Designing a nanobody against a DUF6197 family protein

The surface this nanobody covers is mostly helical, with adjoining loops, and mixes acidic and basic side chains with aromatic rings. It belongs to the target, a DUF6197 family protein from Mycolicibacterium phlei.

Target sequence: MTMQIPSALQVLEAASEILSDPARWHQGNYYSDDGEAYCSIGAIKKACRDMGCPAYWRTHADDLLREVLMEMYPDLDVPDVDHVSIAAWNDAPERLHEEVVAVFEKARALAAERGM

Starting nanobody: QVQLVESGGGLVQAGGSLRLSCAASGRLFDVDAMGWFRQAQGKEREFVATIRFSRGRTYYTNSVKGRFTISRDDATNTVYLQMNSLKPEDTAIYYCAAREDGDTPDYDDEGKYDYWGQGTQVTVSS

Predicted complex (target, then binder):
Amino acid sequence: MTMQIPSALQVLEAASEILSDPARWHQGNYYSDDGEAYCSIGAIKKACRDMGCPAYWRTHADDLLREVLMEMYPDLDVPDVDHVSIAAWNDAPERLHEEVVAVFEKARALAAERGM
Amino acid sequence: QVQLVESGGGLVQAGGSLRLSCAASGRLFDVDAMGWFRQAQGKEREFVATIRFSRGRTYYTNSVKGRFTISRDDATNTVYLQMNSLKPEDTAIYYCAAREDGDTPDYDDEGKYDYWGQGTQVTVSS
């Protein structure tokens, strides 16, 4: 019952570290078949599990990432943050690894600005 | 890996109410959404409602909006379906389902659900 809830910044920093190597970035499922690579939401979930918090939504790291995606990608054409699919954005055929790095950098900056 | 157990089904008169429960156990850290499907005799299984664990966002098929409410109790790992103003056409076996993907919005696609309960019968008499 007593679960440590890491900050959104801690989670985003850990997920950024995972995704910094393009070989560890995955499109498709949350995790690659061999478990060595992660999509953007998969990396957040992995970071939370590693920190002992499997309920990743309590950290709000995913919410901050969704906010950044709406700002940087206005063409997503979604009604609000709750309708942003991190997985769909990650898996777009035109998505580049450098875009994933940039989104996480901005999400970390936003978390730091908000004291999250 | 995840077990789902439904309860609360039964026989009720039209206009009545029932509350279904789905208790989840096992490796719940991989489950990001839970919901309900139903199957009337001779029909395909259809979507009823789902709750996304992130932000508690809920989704309903049109025929139950305003009558059914899905909710979640984090402390007990239980999802509920409150069914009000029941009609004979609500008669079905109700299945609890859980999915690892809480991020993709196609919540009415039963193929996206990884774990299923055995079902509980709801019968609405006129």

Every structure and outcome here is a prediction, with no binding measurement behind it. Residues are numbered sequentially along each chain, not by an antibody scheme, and belong to the binder unless marked as the target's. Each mutant is built on and compared with the current lead, the best design so far. Initially that is the starting nanobody, which cannot be placed reliably on the target.

1. Problem: D32V+S54K removes an acid from CDR1 and adds a positive charge to CDR2, two of the three binding loops. Neither original residue has known contacts. How does the mutant fare? Solution: It underperforms in silico. Its placement is also uncertain, so no particular interaction explains the loss.

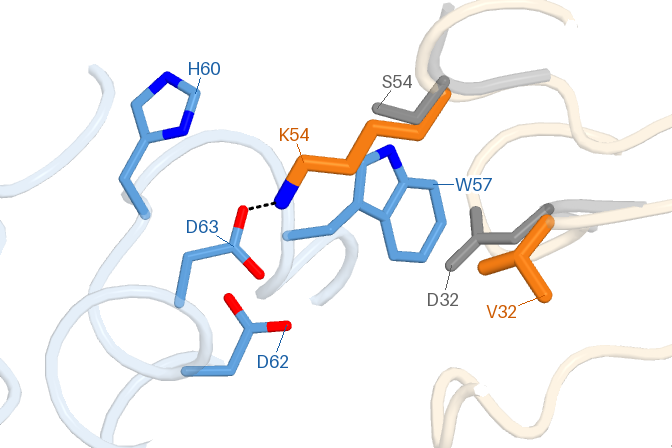
D32V+S54K near target W57, H60, D62 and D63, with the old binder laid onto the new pose; old side chains are gray, new ones orange and target residues blue. Here and below, any dashes link polar atoms that lie close in one sampled model; a bond that most other predictions lack is treated as absent in the text.

2. Problem: R57V+Y59K trades a CDR2 arginine for a small hydrophobic residue and a nearby tyrosine for lysine. Their original partners are unknown. Does moving the positive charge help? Solution: Predicted affinity is lower. No dependable pose shows which replacement is responsible.

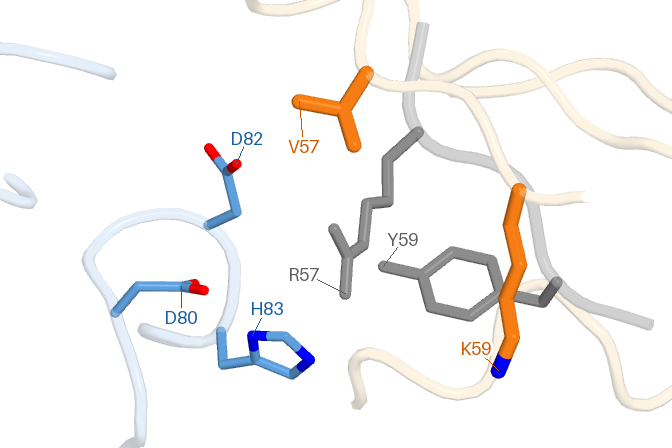
R57V+Y59K with target D80, D82 and H83.

3. Problem: D101V turns a CDR3 acid with no established contacts into a branched hydrophobic residue. What follows? Solution: Predicted affinity is about the same, and the binding geometry stays unresolved. The current lead keeps D101.

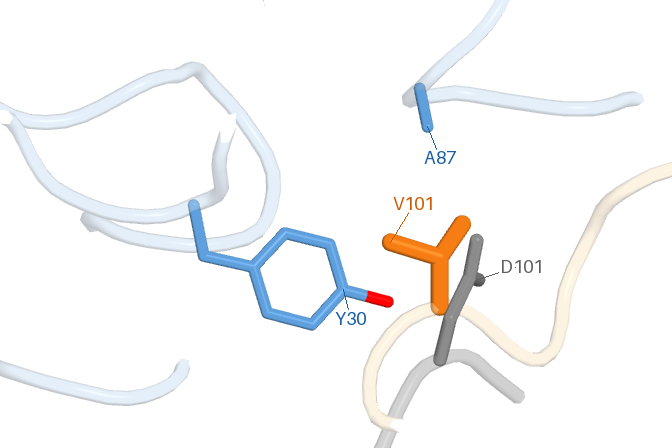
D101V with target Y30 and A87.

4. Problem: D32L alone replaces the CDR1 aspartate, whose partners are undefined, with a nonpolar side chain of similar shape. Does that matter? Solution: The mutant underperforms in silico. There are no trustworthy contacts to inspect, but this single replacement suggests that charge or polarity is useful at position 32.

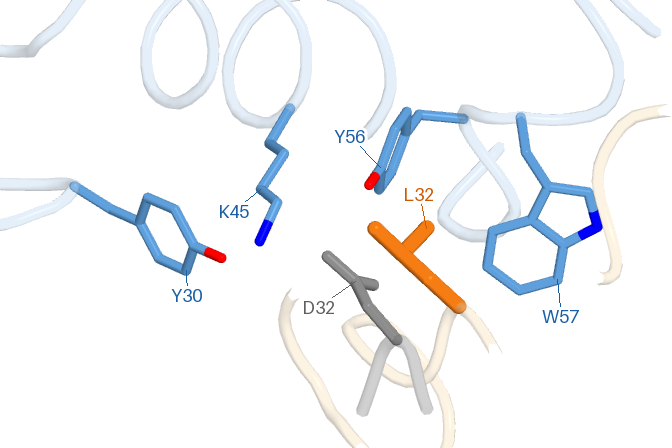
D32L with target Y30, K45, Y56 and W57.

5. Problem: D32R+F53W+P105T reverses a CDR1 charge, enlarges a CDR2 ring and removes a CDR3 proline, all without known contacts. What is the combined effect? Solution: Predicted affinity falls. The mutant has no settled pose, and the effects of charge, size and flexibility cannot be separated.

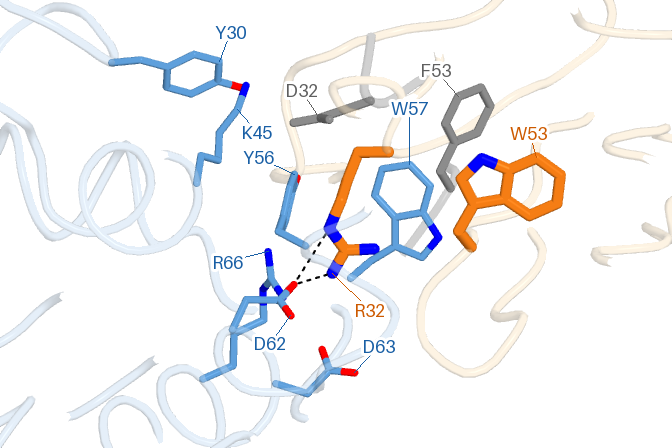
D32R+F53W with target Y30, K45, Y56, W57, D62, D63 and R66.

6. Problem: S54Y+R55N adds a ring to CDR2 and removes the charge next door. What the old pair touches is unclear. Is this a useful exchange? Solution: It underperforms the current lead in silico. With its position on the target in doubt, the cause remains open.

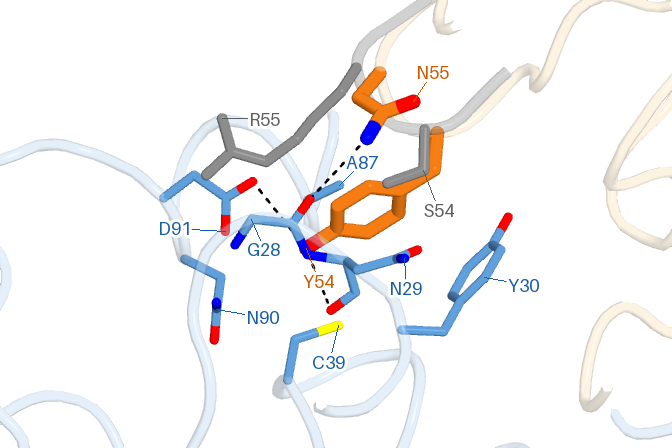
S54Y+R55N near target residues including Y30, A87, N90 and D91, with the old binder laid onto the new pose.

7. Problem: D30E+R57K keeps both charges but lengthens a CDR1 acid and swaps a CDR2 guanidinium for an amine. Neither old residue has assigned partners. What happens? Solution: Predicted affinity is lower, again without a reliable pose. Side-chain geometry may matter beyond charge at one or both positions.

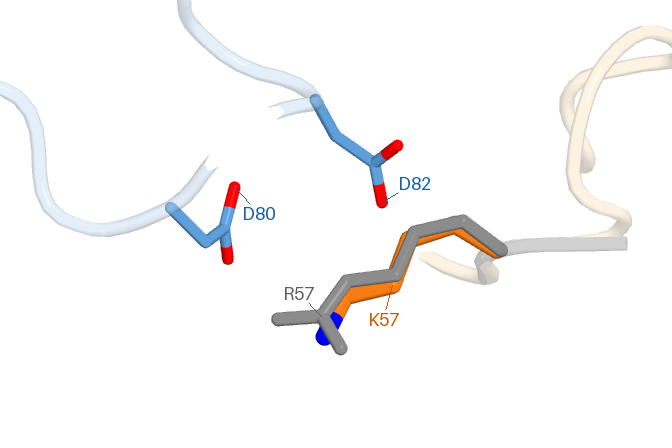
R57K near target D80 and D82, with the old binder laid onto the new pose.

8. Problem: R52Y+T104N+D114N replaces a CDR2 arginine with tyrosine and puts two asparagines in CDR3. The old contacts are unknown. How does it compare? Solution: The mutant outperforms in silico and becomes the current lead, carrying all three replacements forward. It has a defined pose, yet none of the new residues touches the target consistently. They may act through loop shape, and none can be credited individually.

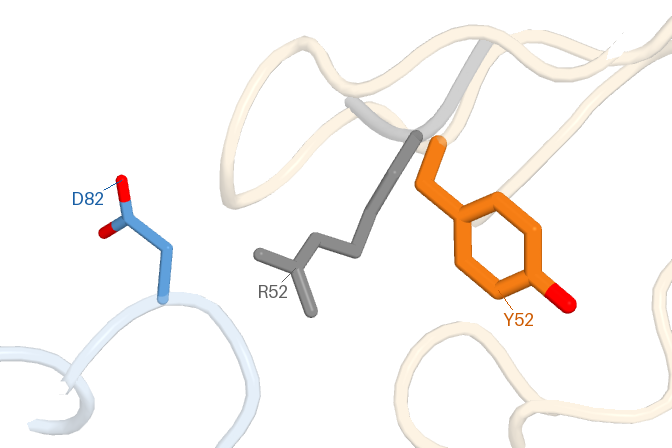
R52Y with target D82.

9. Problem: F53L+R55Q alters CDR2, where F53 rests against target W57. R55 lies against target D82 and hydrogen-bonds to its backbone, but also sits near the like charge of target R66. Do leucine and glutamine suit these sites? Solution: Predicted affinity is far lower, and the pose becomes uncertain. Losing the aromatic contact, the arginine's reach or both probably outweighs any relief from repulsion.

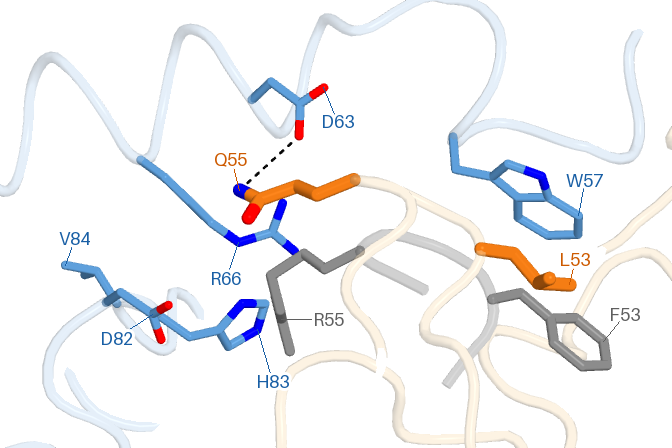
F53L+R55Q with target W57, D63, R66, D82, H83 and V84.

10. Problem: F53H+E100D+D103L changes the ring against target W57 and two CDR3 acids. E100 hydrogen-bonds through its backbone to target K45. D103 forms a salt bridge with target R66, nestles against target S85 and I86, and hydrogen-bonds with target Y30, S85, I86 and A87. What results? Solution: The mutant underperforms by a wide margin in silico and cannot be placed reliably. Leucine cannot reproduce the polar bonds of the D103 side chain, a likely cause, although the other replacements may contribute.

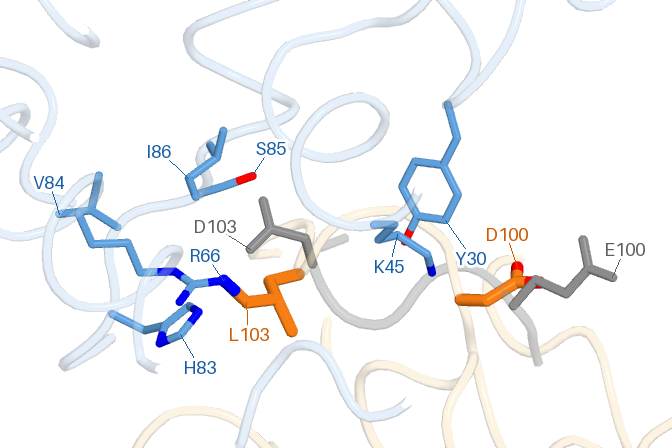
E100D+D103L with target Y30, K45, R66 and H83 through I86.

11. Problem: D108P puts a rigid proline in place of a CDR3 acid that has no persistent target contact. Does it make a difference? Solution: Predicted affinity is essentially unchanged, so the current lead stands. Proline likewise makes no lasting contact. Elsewhere S54 settles against target W57, without evident benefit.

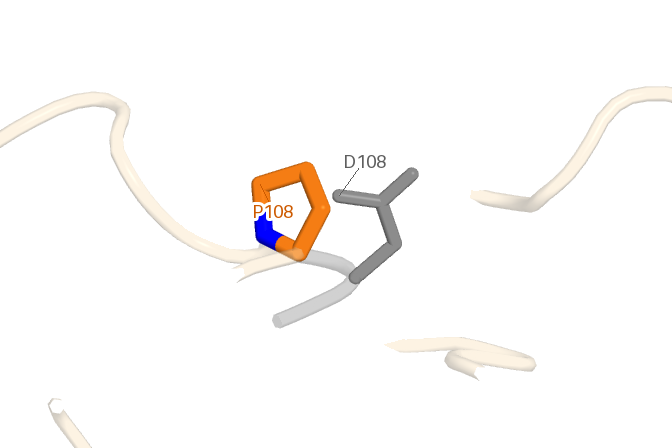
D108P, with no target residue close enough to draw.

12. Problem: R57K+D101T changes a CDR2 arginine lying against target H83 and a CDR3 acid that touches and hydrogen-bonds to target Y30. Can lysine and threonine stand in? Solution: Predicted affinity drops sharply, leaving no dependable pose. Lysine lacks the flat guanidinium that can lie against a histidine ring. The neutral result of D101V and the loss with D30E+R57K point toward R57K, but both come from a different lead.

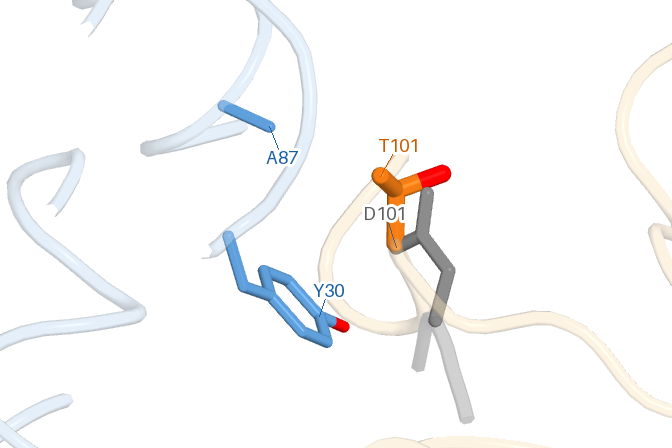
D101T with target Y30 and A87.

13. Problem: D32Y+S54K enlarges two interface residues. D32 in CDR1 forms a salt bridge with target K45 and touches target Y56, while S54 in CDR2 hydrogen-bonds to target D62. Do larger side chains help? Solution: This mutant underperforms in silico, and its contacts are unresolved. Tyrosine cannot keep the salt bridge, and lysine may be too long for the serine's site despite the acid nearby.

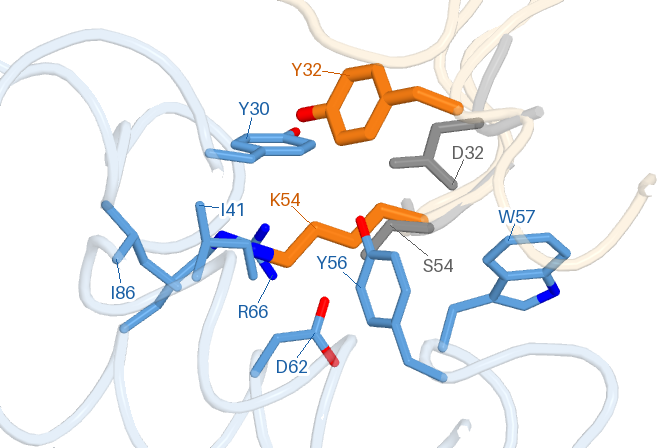
D32Y+S54K laid onto the earlier design's pose, near target residues including Y56, W57, D62 and R66.

14. Problem: L28I+D108P pairs a change of branching in CDR1 with the CDR3 proline. Neither old residue holds a steady contact with the target. What does the pair do? Solution: Predicted affinity is higher, and both replacements enter the current lead. Neither new residue engages the target steadily, but the F29 backbone gains a hydrogen bond to target R49, and Y59 meets target D80. Since D108P alone is neutral, L28I probably adjusts CDR1, by itself or with the proline's help.

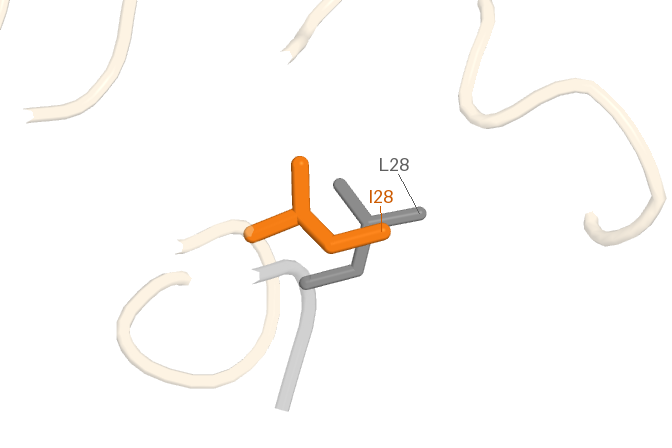
L28I, with no target residue within drawing range.

15. Problem: D30S+F53L shortens the CDR1 acid that forms a salt bridge with target R49 and replaces the CDR2 ring resting on target W57. How do smaller residues fare? Solution: They underperform heavily in silico, with no reliable placement. Both mutants containing F53L lose badly, which suggests the ring matters, though the missing salt bridge could also explain this result.

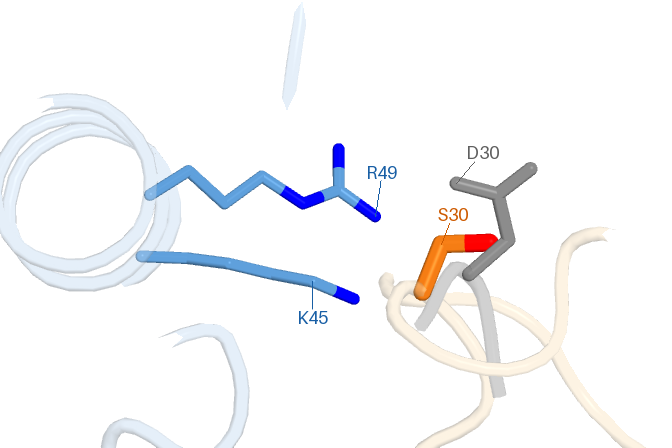
D30S laid onto the earlier design's pose, with target K45 and R49.

16. Problem: V31T exchanges a methyl for a hydroxyl on a CDR1 residue that only grazes target W57. What is the effect? Solution: Predicted affinity is far higher, and the mutant becomes the current lead. T31 still just brushes target W57, but F29 now nestles against target M3, A55 and W57. Meanwhile D32 loses contact with target W57, Y59 leaves target D80, and R57 loses a hydrogen bond to target H83. The gain belongs to V31T, plausibly because threonine favors a loop shape that seats the F29 ring.

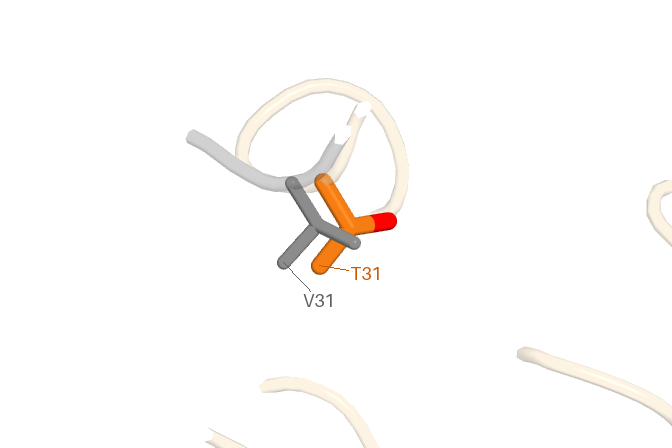
V31T, with no target residue near enough to show.

17. Problem: F29Y+D32Y+N104M alters CDR1 and CDR3. F29 sits among target M3, P54, A55 and W57, with its backbone hydrogen-bonded to target R49. D32 pairs with target K45, hydrogen-bonds to target Y30 and touches target Y56. N104 skims target S85, A87 and A88. Does added bulk pay? Solution: The mutant greatly underperforms in silico, and its pose is uncertain. The loss fits the other replacements of D32, but a hydroxyl in the largely nonpolar F29 site, or the methionine, may also cost something.

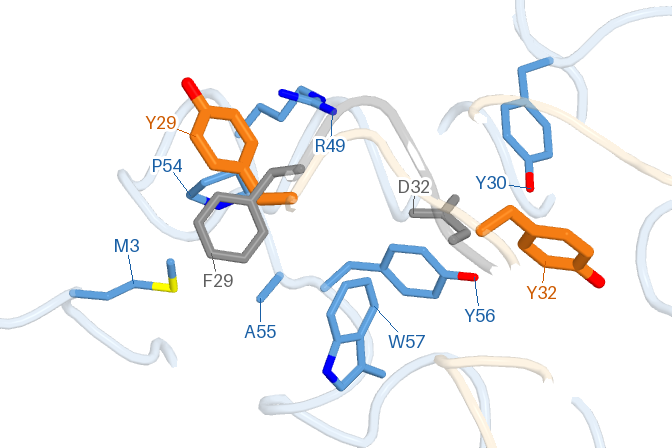
F29Y+D32Y laid onto the earlier design's pose, with target M3, Y30, R49 and P54 through W57.

The best design overall is mutant 16, which carries L28I+V31T+R52Y+T104N+D108P+D114N. Its predicted affinity is far higher than the starting nanobody's, and its interface is modelled with confidence.

Final sequence: QVQLVESGGGLVQAGGSLRLSCAASGRIFDTDAMGWFRQAQGKEREFVATIYFSRGRTYYTNSVKGRFTISRDDATNTVYLQMNSLKPEDTAIYYCAAREDGDNPDYPDEGKYNYWGQGTQVTVSS

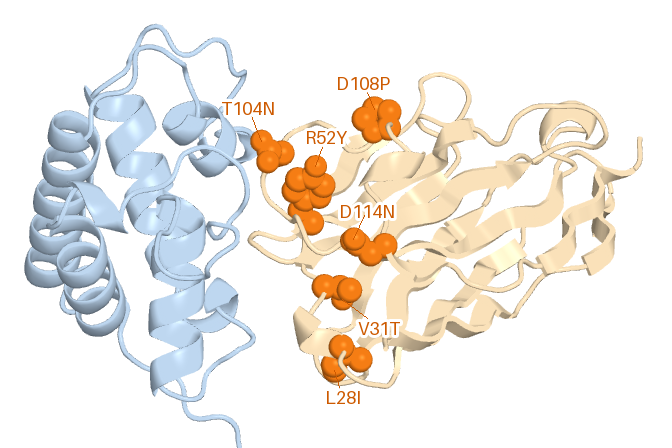
The whole final complex, with the target pale blue, the binder pale orange and side chains that differ from the start as orange spheres.

The predictions favor a binder that meets this target's basic residues with acids. D32 pairs with target K45, and D103 pairs with target R66 while hydrogen-bonding to target S85 through A87. Framework D74, never varied, bonds to target W57 and R58. The target's acidic patch is met by arginines: R55 pairs with target D63 and D82, while R57 pairs with target D82 and joins Y59 against target H83. Small residues complete the polar network, with S54 bonding to target D62 and R66, and the G102 backbone to target Y30.

Around target W57, the predictions favor phenylalanines at 29 and 53, with threonine at 31 apparently supporting CDR1. They argue against replacing D32 with a hydrophobic, aromatic or basic residue. They also discourage enlarging S54 or replacing F29, D30, F53, R55, R57, Y59 or D103, although that evidence comes from combined replacements. The favored design keeps these side chains and takes its predicted gains from loop positions that touch the target lightly or not at all.